User: The target is the Arabidopsis receptor-like kinase SD3-1: EIQLGSKLVVGENTLWVSNNGDFALGFFNPPGLLNRFSIGIWFNSNSIPYDQRKVVWVAGAGVVVSDNSSYFELTRNGELVLFDSLLGVPVWNSKTNRFSVSSALLRDDGNLVLLKDREEIVWQSFG

The starting antibody Fv is: VH: QVQLQESGPGLVKPSQTLSLTCSFSGFSFSTFGYYVGWIRQPSGKGLEWLAHIYYSGGTWYNPSLKSRLTISKDTSKNQVSLKITSVTAADTAVYFCARIRDDWFRGYTAMDVWGQGTLVTVSS VL: DIQMTQSTSSLSASVGDRVTITCRASQSISNKLSWYQQKPGKAVKLLIYDASNLETGVPSRFSGSGSGTDYTLTISSLQQEDFATYFCQQYNNYPLTFGQGTKLEIK

The two are predicted to dock like this:
Amino acid sequence: EIQLGSKLVVGENTLWVSNNGDFALGFFNPPGLLNRFSIGIWFNSNSIPYDQRKVVWVAGAGVVVSDNSSYFELTRNGELVLFDSLLGVPVWNSKTNRFSVSSALLRDDGNLVLLKDREEIVWQSFG
Amino acid sequence: QVQLQESGPGLVKPSQTLSLTCSFSGFSFSTFGYYVGWIRQPSGKGLEWLAHIYYSGGTWYNPSLKSRLTISKDTSKNQVSLKITSVTAADTAVYFCARIRDDWFRGYTAMDVWGQGTLVTVSS
Amino acid sequence: DIQMTQSTSSLSASVGDRVTITCRASQSISNKLSWYQQKPGKAVKLLIYDASNLETGVPSRFSGSGSGTDYTLTISSLQQEDFATYFCQQYNNYPLTFGQGTKLEIK
């Protein structure tokens, strides 16, 4: 379960992983772009090379950020925010600051959900 | 044991099309996410990036030469080709091909293996 | 286009010397910089990638440092086989561009 304040940073290669390990959320470089990164969810298997992995969701329909300590954060206000540190602006957010989000979860079906009271889904990546 | 080898015509007349082939071994252009690129060096001068191609088919060109360049691949032969149209004496150079690593998280990193180069002279 | 400048075209040194070669980018390149070694009649060799990462098989006397626009390649104790031309290259933006090269010669 992903707590408020949790953050992924370009270049740190850290991931949010589903409980059974089948899905991962993190930064990746879309093919053919220099120094540009998207947040995506992909099927996470040690037996499949990364270049053959299937991305099932991308934040903001594939908006990108630079490798200047850009980050993806579940803010303490309960928003998912993709921030481009070179530009100094957010490039996408979930618009959930009024939803009383208590945490996020990457489910074993690859759906990223934002939870109220750790149980009620108030936002989801597949919706 | 990764090796790249350039082949080309050696001598090309002005206004003709220069065709170059990069043959490689020790890796598959479909198994590991790589680019293959072309770089040239006129005698006694610096290196100039020309183009590269991604294993899945995307292509990128130096804008200063883009109208004259075509890069392509033949995955079954482990080859990448470059064509330069309408050559002049300014296209006389040693031509290198190189492999570029692609990483899921970091993307393009560096030209990690180069061929030895092939000299092409443009002269009437 | 990002211009890469190696202000020194030629540098003389002796075996055992510490040598530093510099490279300046016309704008910040976020450590997306590689160093290459070129000897006549030989394939170009990657030494350093991402500004400071030593390529596998490259001797530990080579190191890279820098950030933003200013980058250096250092050879801590020069060996006979290190006399060559050294190029930096940026990969932060297209077109990919190289420095003009620094030739390291025997003093």

What does the site look like?

Advisor: These structures and binding effects are model predictions, so experiments might show something different. Numbering runs sequentially along each chain.

Heavy-chain Trp104 and Phe105 cover an aromatic patch including target Phe28, Trp42 and Tyr50. Several antibody tyrosines surround the target loop from Pro31 to Leu34. Two target acids offer polar contacts: Asp51 to the heavy chain and Asp67 to the light chain.

User: What does mutating heavy-chain phenylalanine 32 to alanine do?

Advisor: Predicted binding is essentially unchanged, so the starting design remains the parent, the reference for the next candidate. Both residues only graze target Asp51, suggesting the ring contributes little.

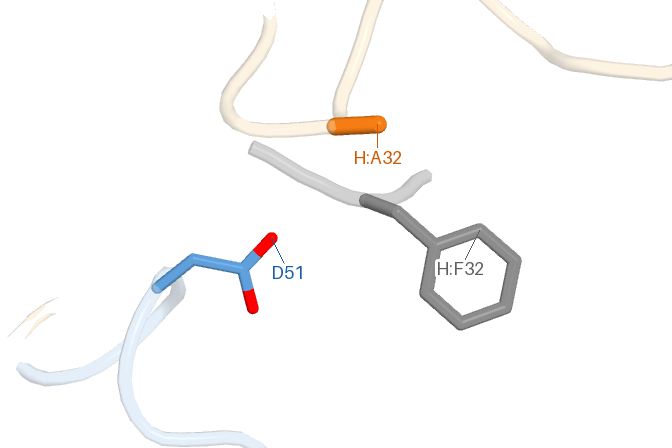
Heavy-chain phenylalanine 32 to alanine beside target Asp51, with the old side chain gray, the new one orange and the target blue. Only one of the repeated predictions is pictured each time, with dashes for its possible hydrogen bonds; the text goes by what most predictions agree on, which may be fewer bonds.

User: Heavy-chain glycine 107 to alanine?

Advisor: The modelled interface deteriorates sharply. Glycine brushes target Asn29, while the alanine candidate cannot be placed reliably. There may be no room for a methyl group, or the loop may need glycine's backbone flexibility.

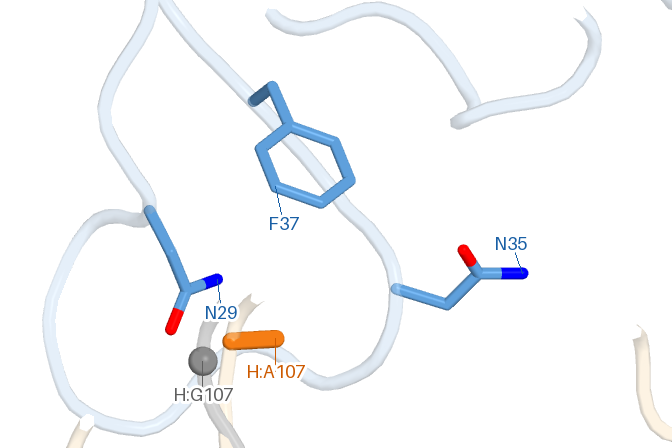
Heavy-chain glycine 107 to alanine, with target Asn29, Asn35 and Phe37.

User: Heavy-chain phenylalanine 32 to threonine, with light-chain tyrosine 91 to phenylalanine?

Advisor: The prediction is about level, and the parent stays. Heavy-chain Thr32 gains a backbone hydrogen bond to target Asp51, while either light-chain ring only skims target Leu34.

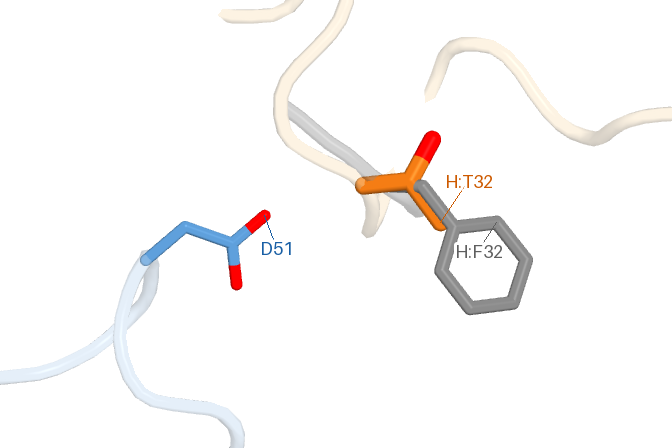
Heavy-chain phenylalanine 32 to threonine, with target Asp51.

User: Light-chain asparagine 93 to isoleucine?

Advisor: Predicted binding hardly moves, so the mutation is dropped. Neither residue makes much contact with target Leu34. Elsewhere, heavy-chain Trp104 reaches target Arg53, and the light-chain salt bridge to target Asp67 disappears.

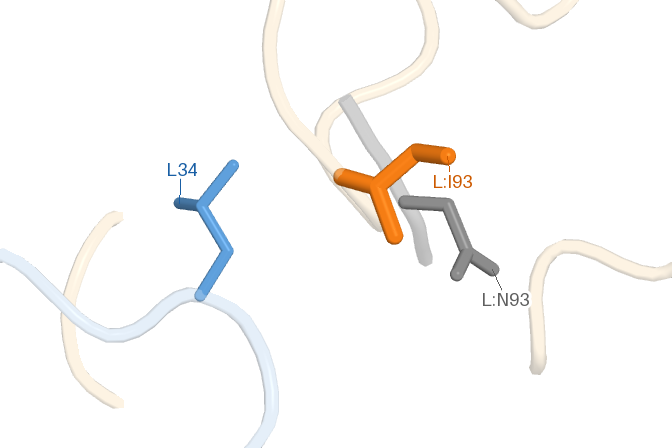
Light-chain asparagine 93 to isoleucine, with target Leu34.

User: What about heavy-chain phenylalanine 32 to serine plus heavy-chain tryptophan 60 to asparagine?

Advisor: This candidate comes out ahead in the prediction and becomes the parent. Ser32 lightly touches target Ile48, Pro49 and Tyr50, and Asn60 only grazes target Gly32, where tryptophan rested. Other heavy-chain contacts are lost at target Pro31 and Gly32 and gained at Gln52 and Arg53. Smaller residues may let the antibody settle differently, but neither mutation can be credited alone.

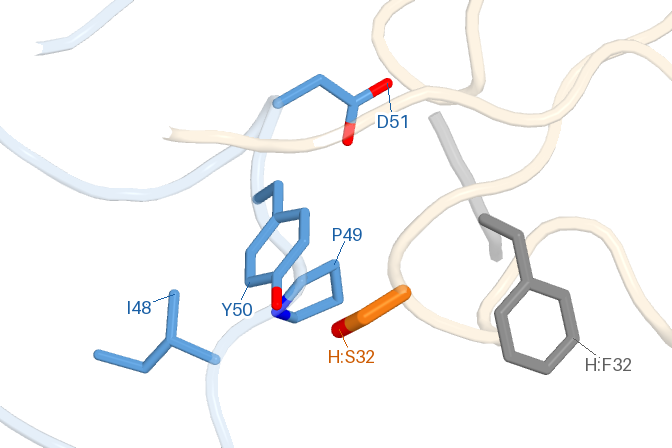
Heavy-chain phenylalanine 32 to serine, with target Ile48, Pro49, Tyr50 and Asp51.

User: Light-chain lysine 32 to tryptophan?

Advisor: It is strongly disfavored by the calculation. Tryptophan spreads over target Asn35, Phe37, Asp67 and Asn68 and hydrogen-bonds to the target's Ser66 backbone. However, lysine's salt bridge to Asp67 goes, as does light-chain Asn92's hydrogen bond to Asn35. The bulky ring probably fits this polar patch poorly.

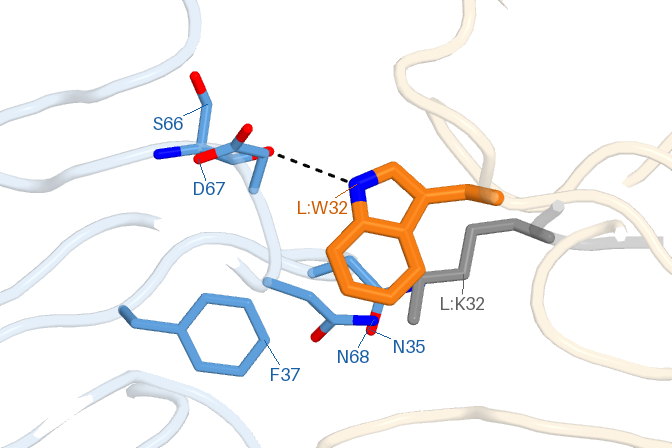
Light-chain lysine 32 to tryptophan, with target Asn35, Phe37, Ser66, Asp67 and Asn68.

User: Heavy-chain glycine 107 to serine?

Advisor: Predicted binding is greatly reduced. Glycine sits just against target Asn29, and with serine no dependable complex emerges. Since alanine behaves similarly, size or backbone geometry seems to matter more than polarity.

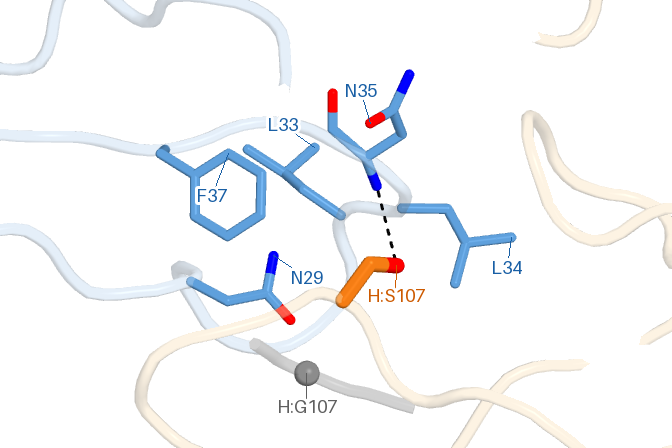
Heavy-chain glycine 107 to serine, with target Asn29, Leu34, Asn35 and Phe37.

User: Heavy-chain asparagine 60 to tryptophan, with light-chain tyrosine 94 to glutamate?

Advisor: The pair falls far behind in the prediction, with no trustworthy binding arrangement. Light-chain Tyr94 lies against target Leu34 in the parent, and a charge would suit that hydrophobic neighbor poorly. The starting design tolerates heavy-chain Trp60, making glutamate the likelier cause, though it is not tested alone.

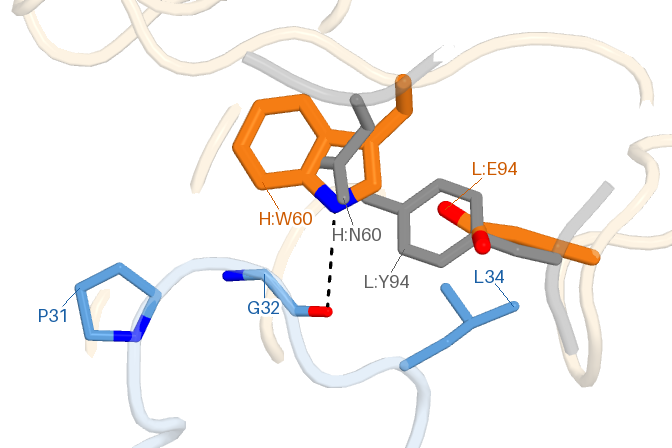
Heavy-chain asparagine 60 to tryptophan and light-chain tyrosine 94 to glutamate, with target Pro31, Gly32 and Leu34.

User: Light-chain lysine 32 to tyrosine?

Advisor: The modelled interface improves, and this becomes the parent. Tyrosine keeps the contact with target Asn35 and replaces the salt bridge to target Asp67 with packing and a hydrogen bond. Unlike tryptophan, it preserves light-chain Asn92's hydrogen bond, suggesting that a single ring with a polar tip fits better.

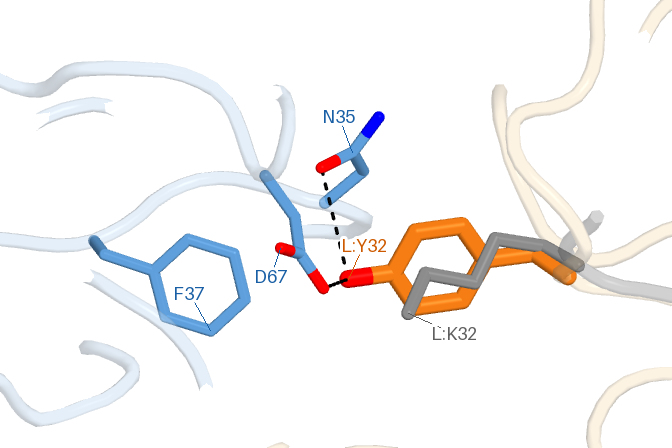
Light-chain lysine 32 to tyrosine, with target Asn35, Phe37 and Asp67.

User: Heavy-chain tryptophan 104 to serine?

Advisor: This is predicted to weaken binding severely. Tryptophan nestles among target Phe28, Trp42, Tyr50 and Val55, and its backbone hydrogen-bonds to that of target Asn29. With serine the antibody's placement becomes uncertain, probably because a hydrophobic anchor is gone.

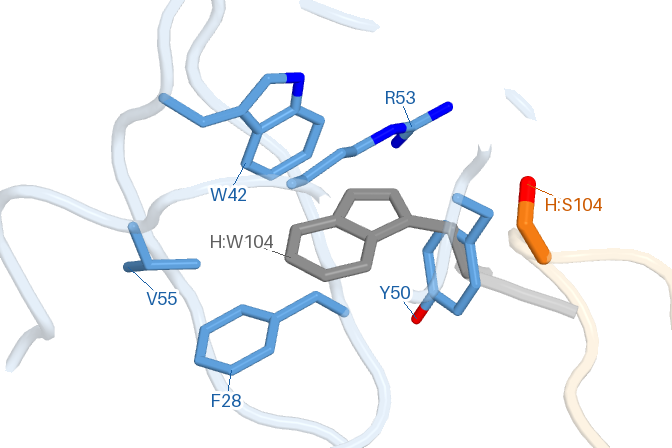
Heavy-chain tryptophan 104 to serine, with target Phe28, Trp42, Tyr50 and Val55.

User: Heavy-chain glycine 58 to valine?

Advisor: The calculation shows no real preference, so the parent stays. Valine reaches target Pro31 where glycine has no steady contact, and heavy-chain Asn60 gains a hydrogen bond to the target's Gly32 backbone. The contacts do not explain the absence of a gain.

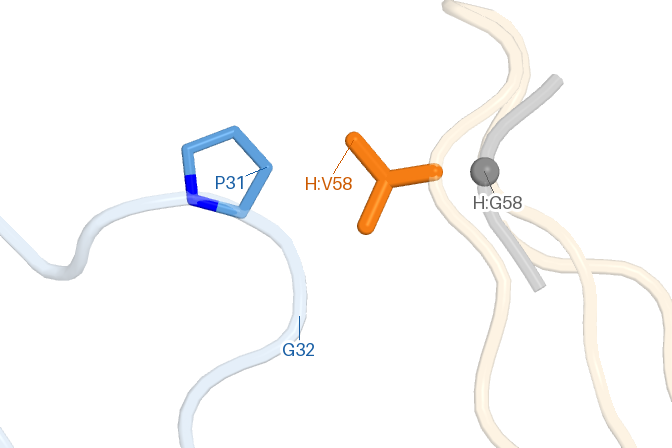
Heavy-chain glycine 58 to valine, with target Pro31 and Gly32.

User: Heavy-chain glycine 58 to methionine?

Advisor: Predicted binding is slightly improved, and the mutation is kept. Methionine lies across both target Pro31 and Gly32. Its long, flexible side chain may follow this loop better than branched valine does.

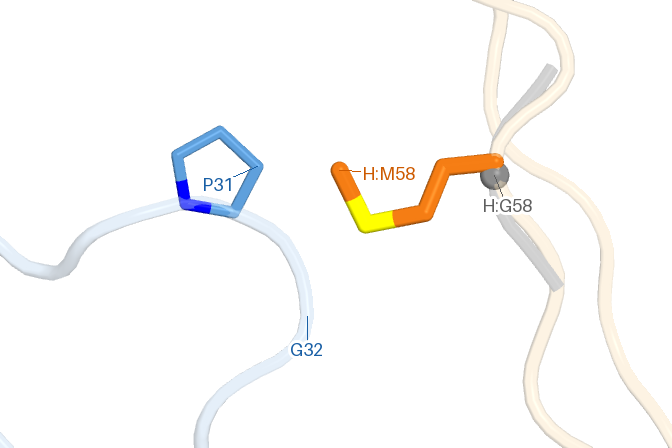
Heavy-chain glycine 58 to methionine, with target Pro31 and Gly32.

User: Heavy-chain aspartate 102 to phenylalanine?

Advisor: This candidate roughly ties in the prediction and is set aside. Aspartate's hydrogen bond and packing with target Tyr50 give way to ring contacts with target Asn29 and Pro31. The antibody shifts, gaining hydrogen bonds to target Asp51 but losing one to target Asn35, so the changes may cancel.

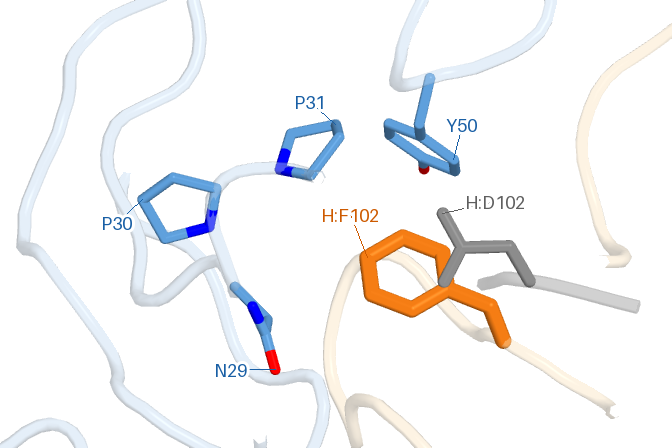
Heavy-chain aspartate 102 to phenylalanine, with target Asn29, Pro30, Pro31 and Tyr50.

User: Heavy-chain aspartate 102 to tyrosine?

Advisor: It is favored by the calculation and becomes the parent. Tyrosine also gives up target Tyr50, resting against target Asn29, Pro31 and Asp51 and hydrogen-bonding to the Asn29 backbone. Heavy-chain Ser32 and Tyr54 gain hydrogen bonds to Asp51, but they do so with phenylalanine too, which points to the hydroxyl as the likely advantage.

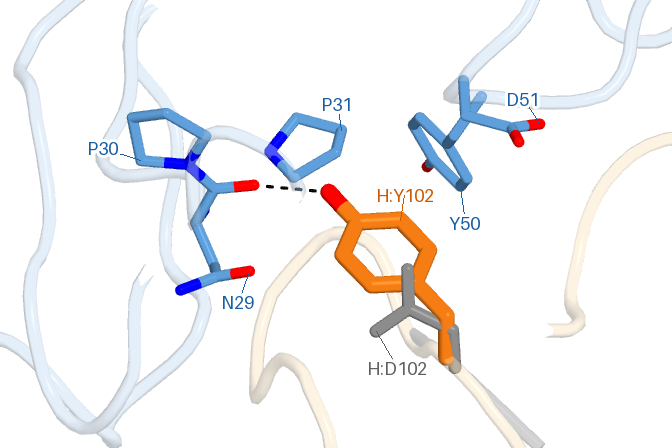
Heavy-chain aspartate 102 to tyrosine, with target Asn29, Pro31, Tyr50 and Asp51.

User: Heavy-chain tyrosine 55 to glutamate?

Advisor: Predicted binding is about unchanged, and the parent stays. Tyrosine only brushes target Asp51 and Gln52. Glutamate puts a like charge near Asp51, which loses its hydrogen bonds to heavy-chain Ser32 and Tyr54. A new backbone hydrogen bond between heavy-chain Thr31 and target Gln52 may compensate.

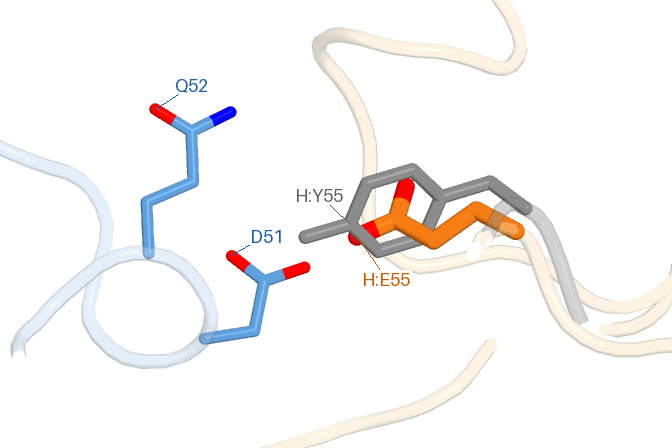
Heavy-chain tyrosine 55 to glutamate, with target Asp51 and Gln52.

User: Heavy-chain tyrosine 55 to lysine, with light-chain tyrosine 91 to leucine?

Advisor: The modelled interface holds about even, and neither mutation is kept. Lysine finds no steady partner, while leucine, like tyrosine, skims target Leu34. Hydrogen bonds to target Asp51 are again lost, and others form at target Gln52 and Gly32.

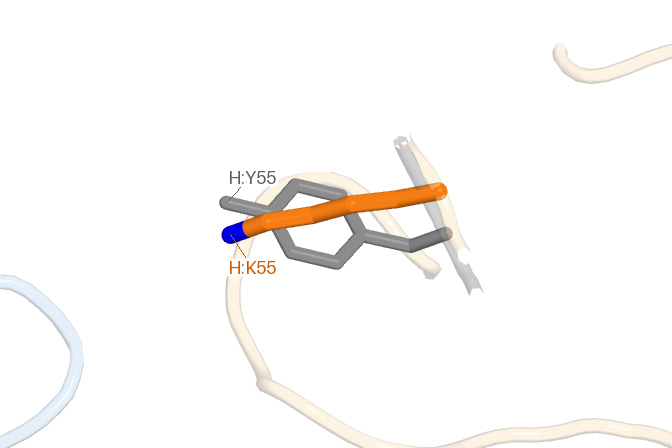
Heavy-chain tyrosine 55 to lysine, with the parent overlaid on the new pose and no target residue close enough to draw.

User: Which candidate is best overall?

Advisor: The one carrying heavy-chain Ser32, Met58, Asn60 and Tyr102 with light-chain Tyr32, which comes out far ahead of the start and has a confidently predicted interface.

Its sequence is: VH: QVQLQESGPGLVKPSQTLSLTCSFSGFSFSTSGYYVGWIRQPSGKGLEWLAHIYYSGMTNYNPSLKSRLTISKDTSKNQVSLKITSVTAADTAVYFCARIRYDWFRGYTAMDVWGQGTLVTVSS VL: DIQMTQSTSSLSASVGDRVTITCRASQSISNYLSWYQQKPGKAVKLLIYDASNLETGVPSRFSGSGSGTDYTLTISSLQQEDFATYFCQQYNNYPLTFGQGTKLEIK

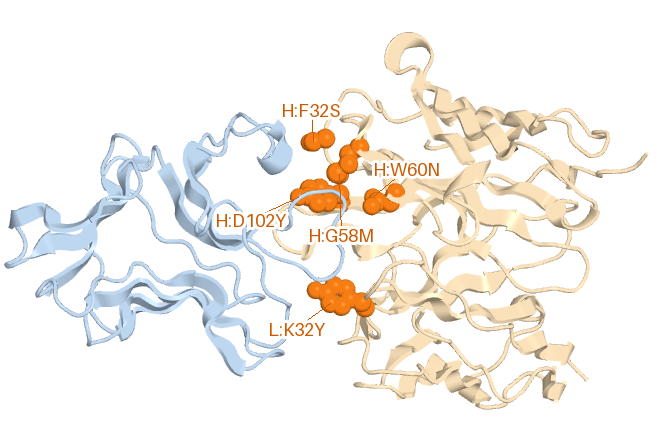
The final complex, with the target pale blue, the antibody pale orange and side chains that differ from the start as orange spheres.

User: What does this target want from a binder?

Advisor: The predictions favor a large aromatic anchor at heavy-chain 104 against target Phe28, Trp42, Tyr50 and Val55. Heavy-chain Phe105 shares that patch, though it is never varied. They also favor tyrosines that both pack and hydrogen-bond, at heavy-chain 102 against target Asn29 and at light-chain 32 against target Asp67.

Along the target's Pro31 to Leu34 loop, heavy-chain Met58 helps slightly and light-chain Tyr94 appears worth keeping. Small polar residues at heavy-chain 32 and 60 are favored as a pair, while heavy-chain 55 and light-chain 91 and 93 seem tolerant.

The calculations argue against adding a side chain at heavy-chain Gly107, shrinking heavy-chain Trp104 to serine, putting tryptophan at light-chain 32 and, less certainly, placing an acid beside target Leu34.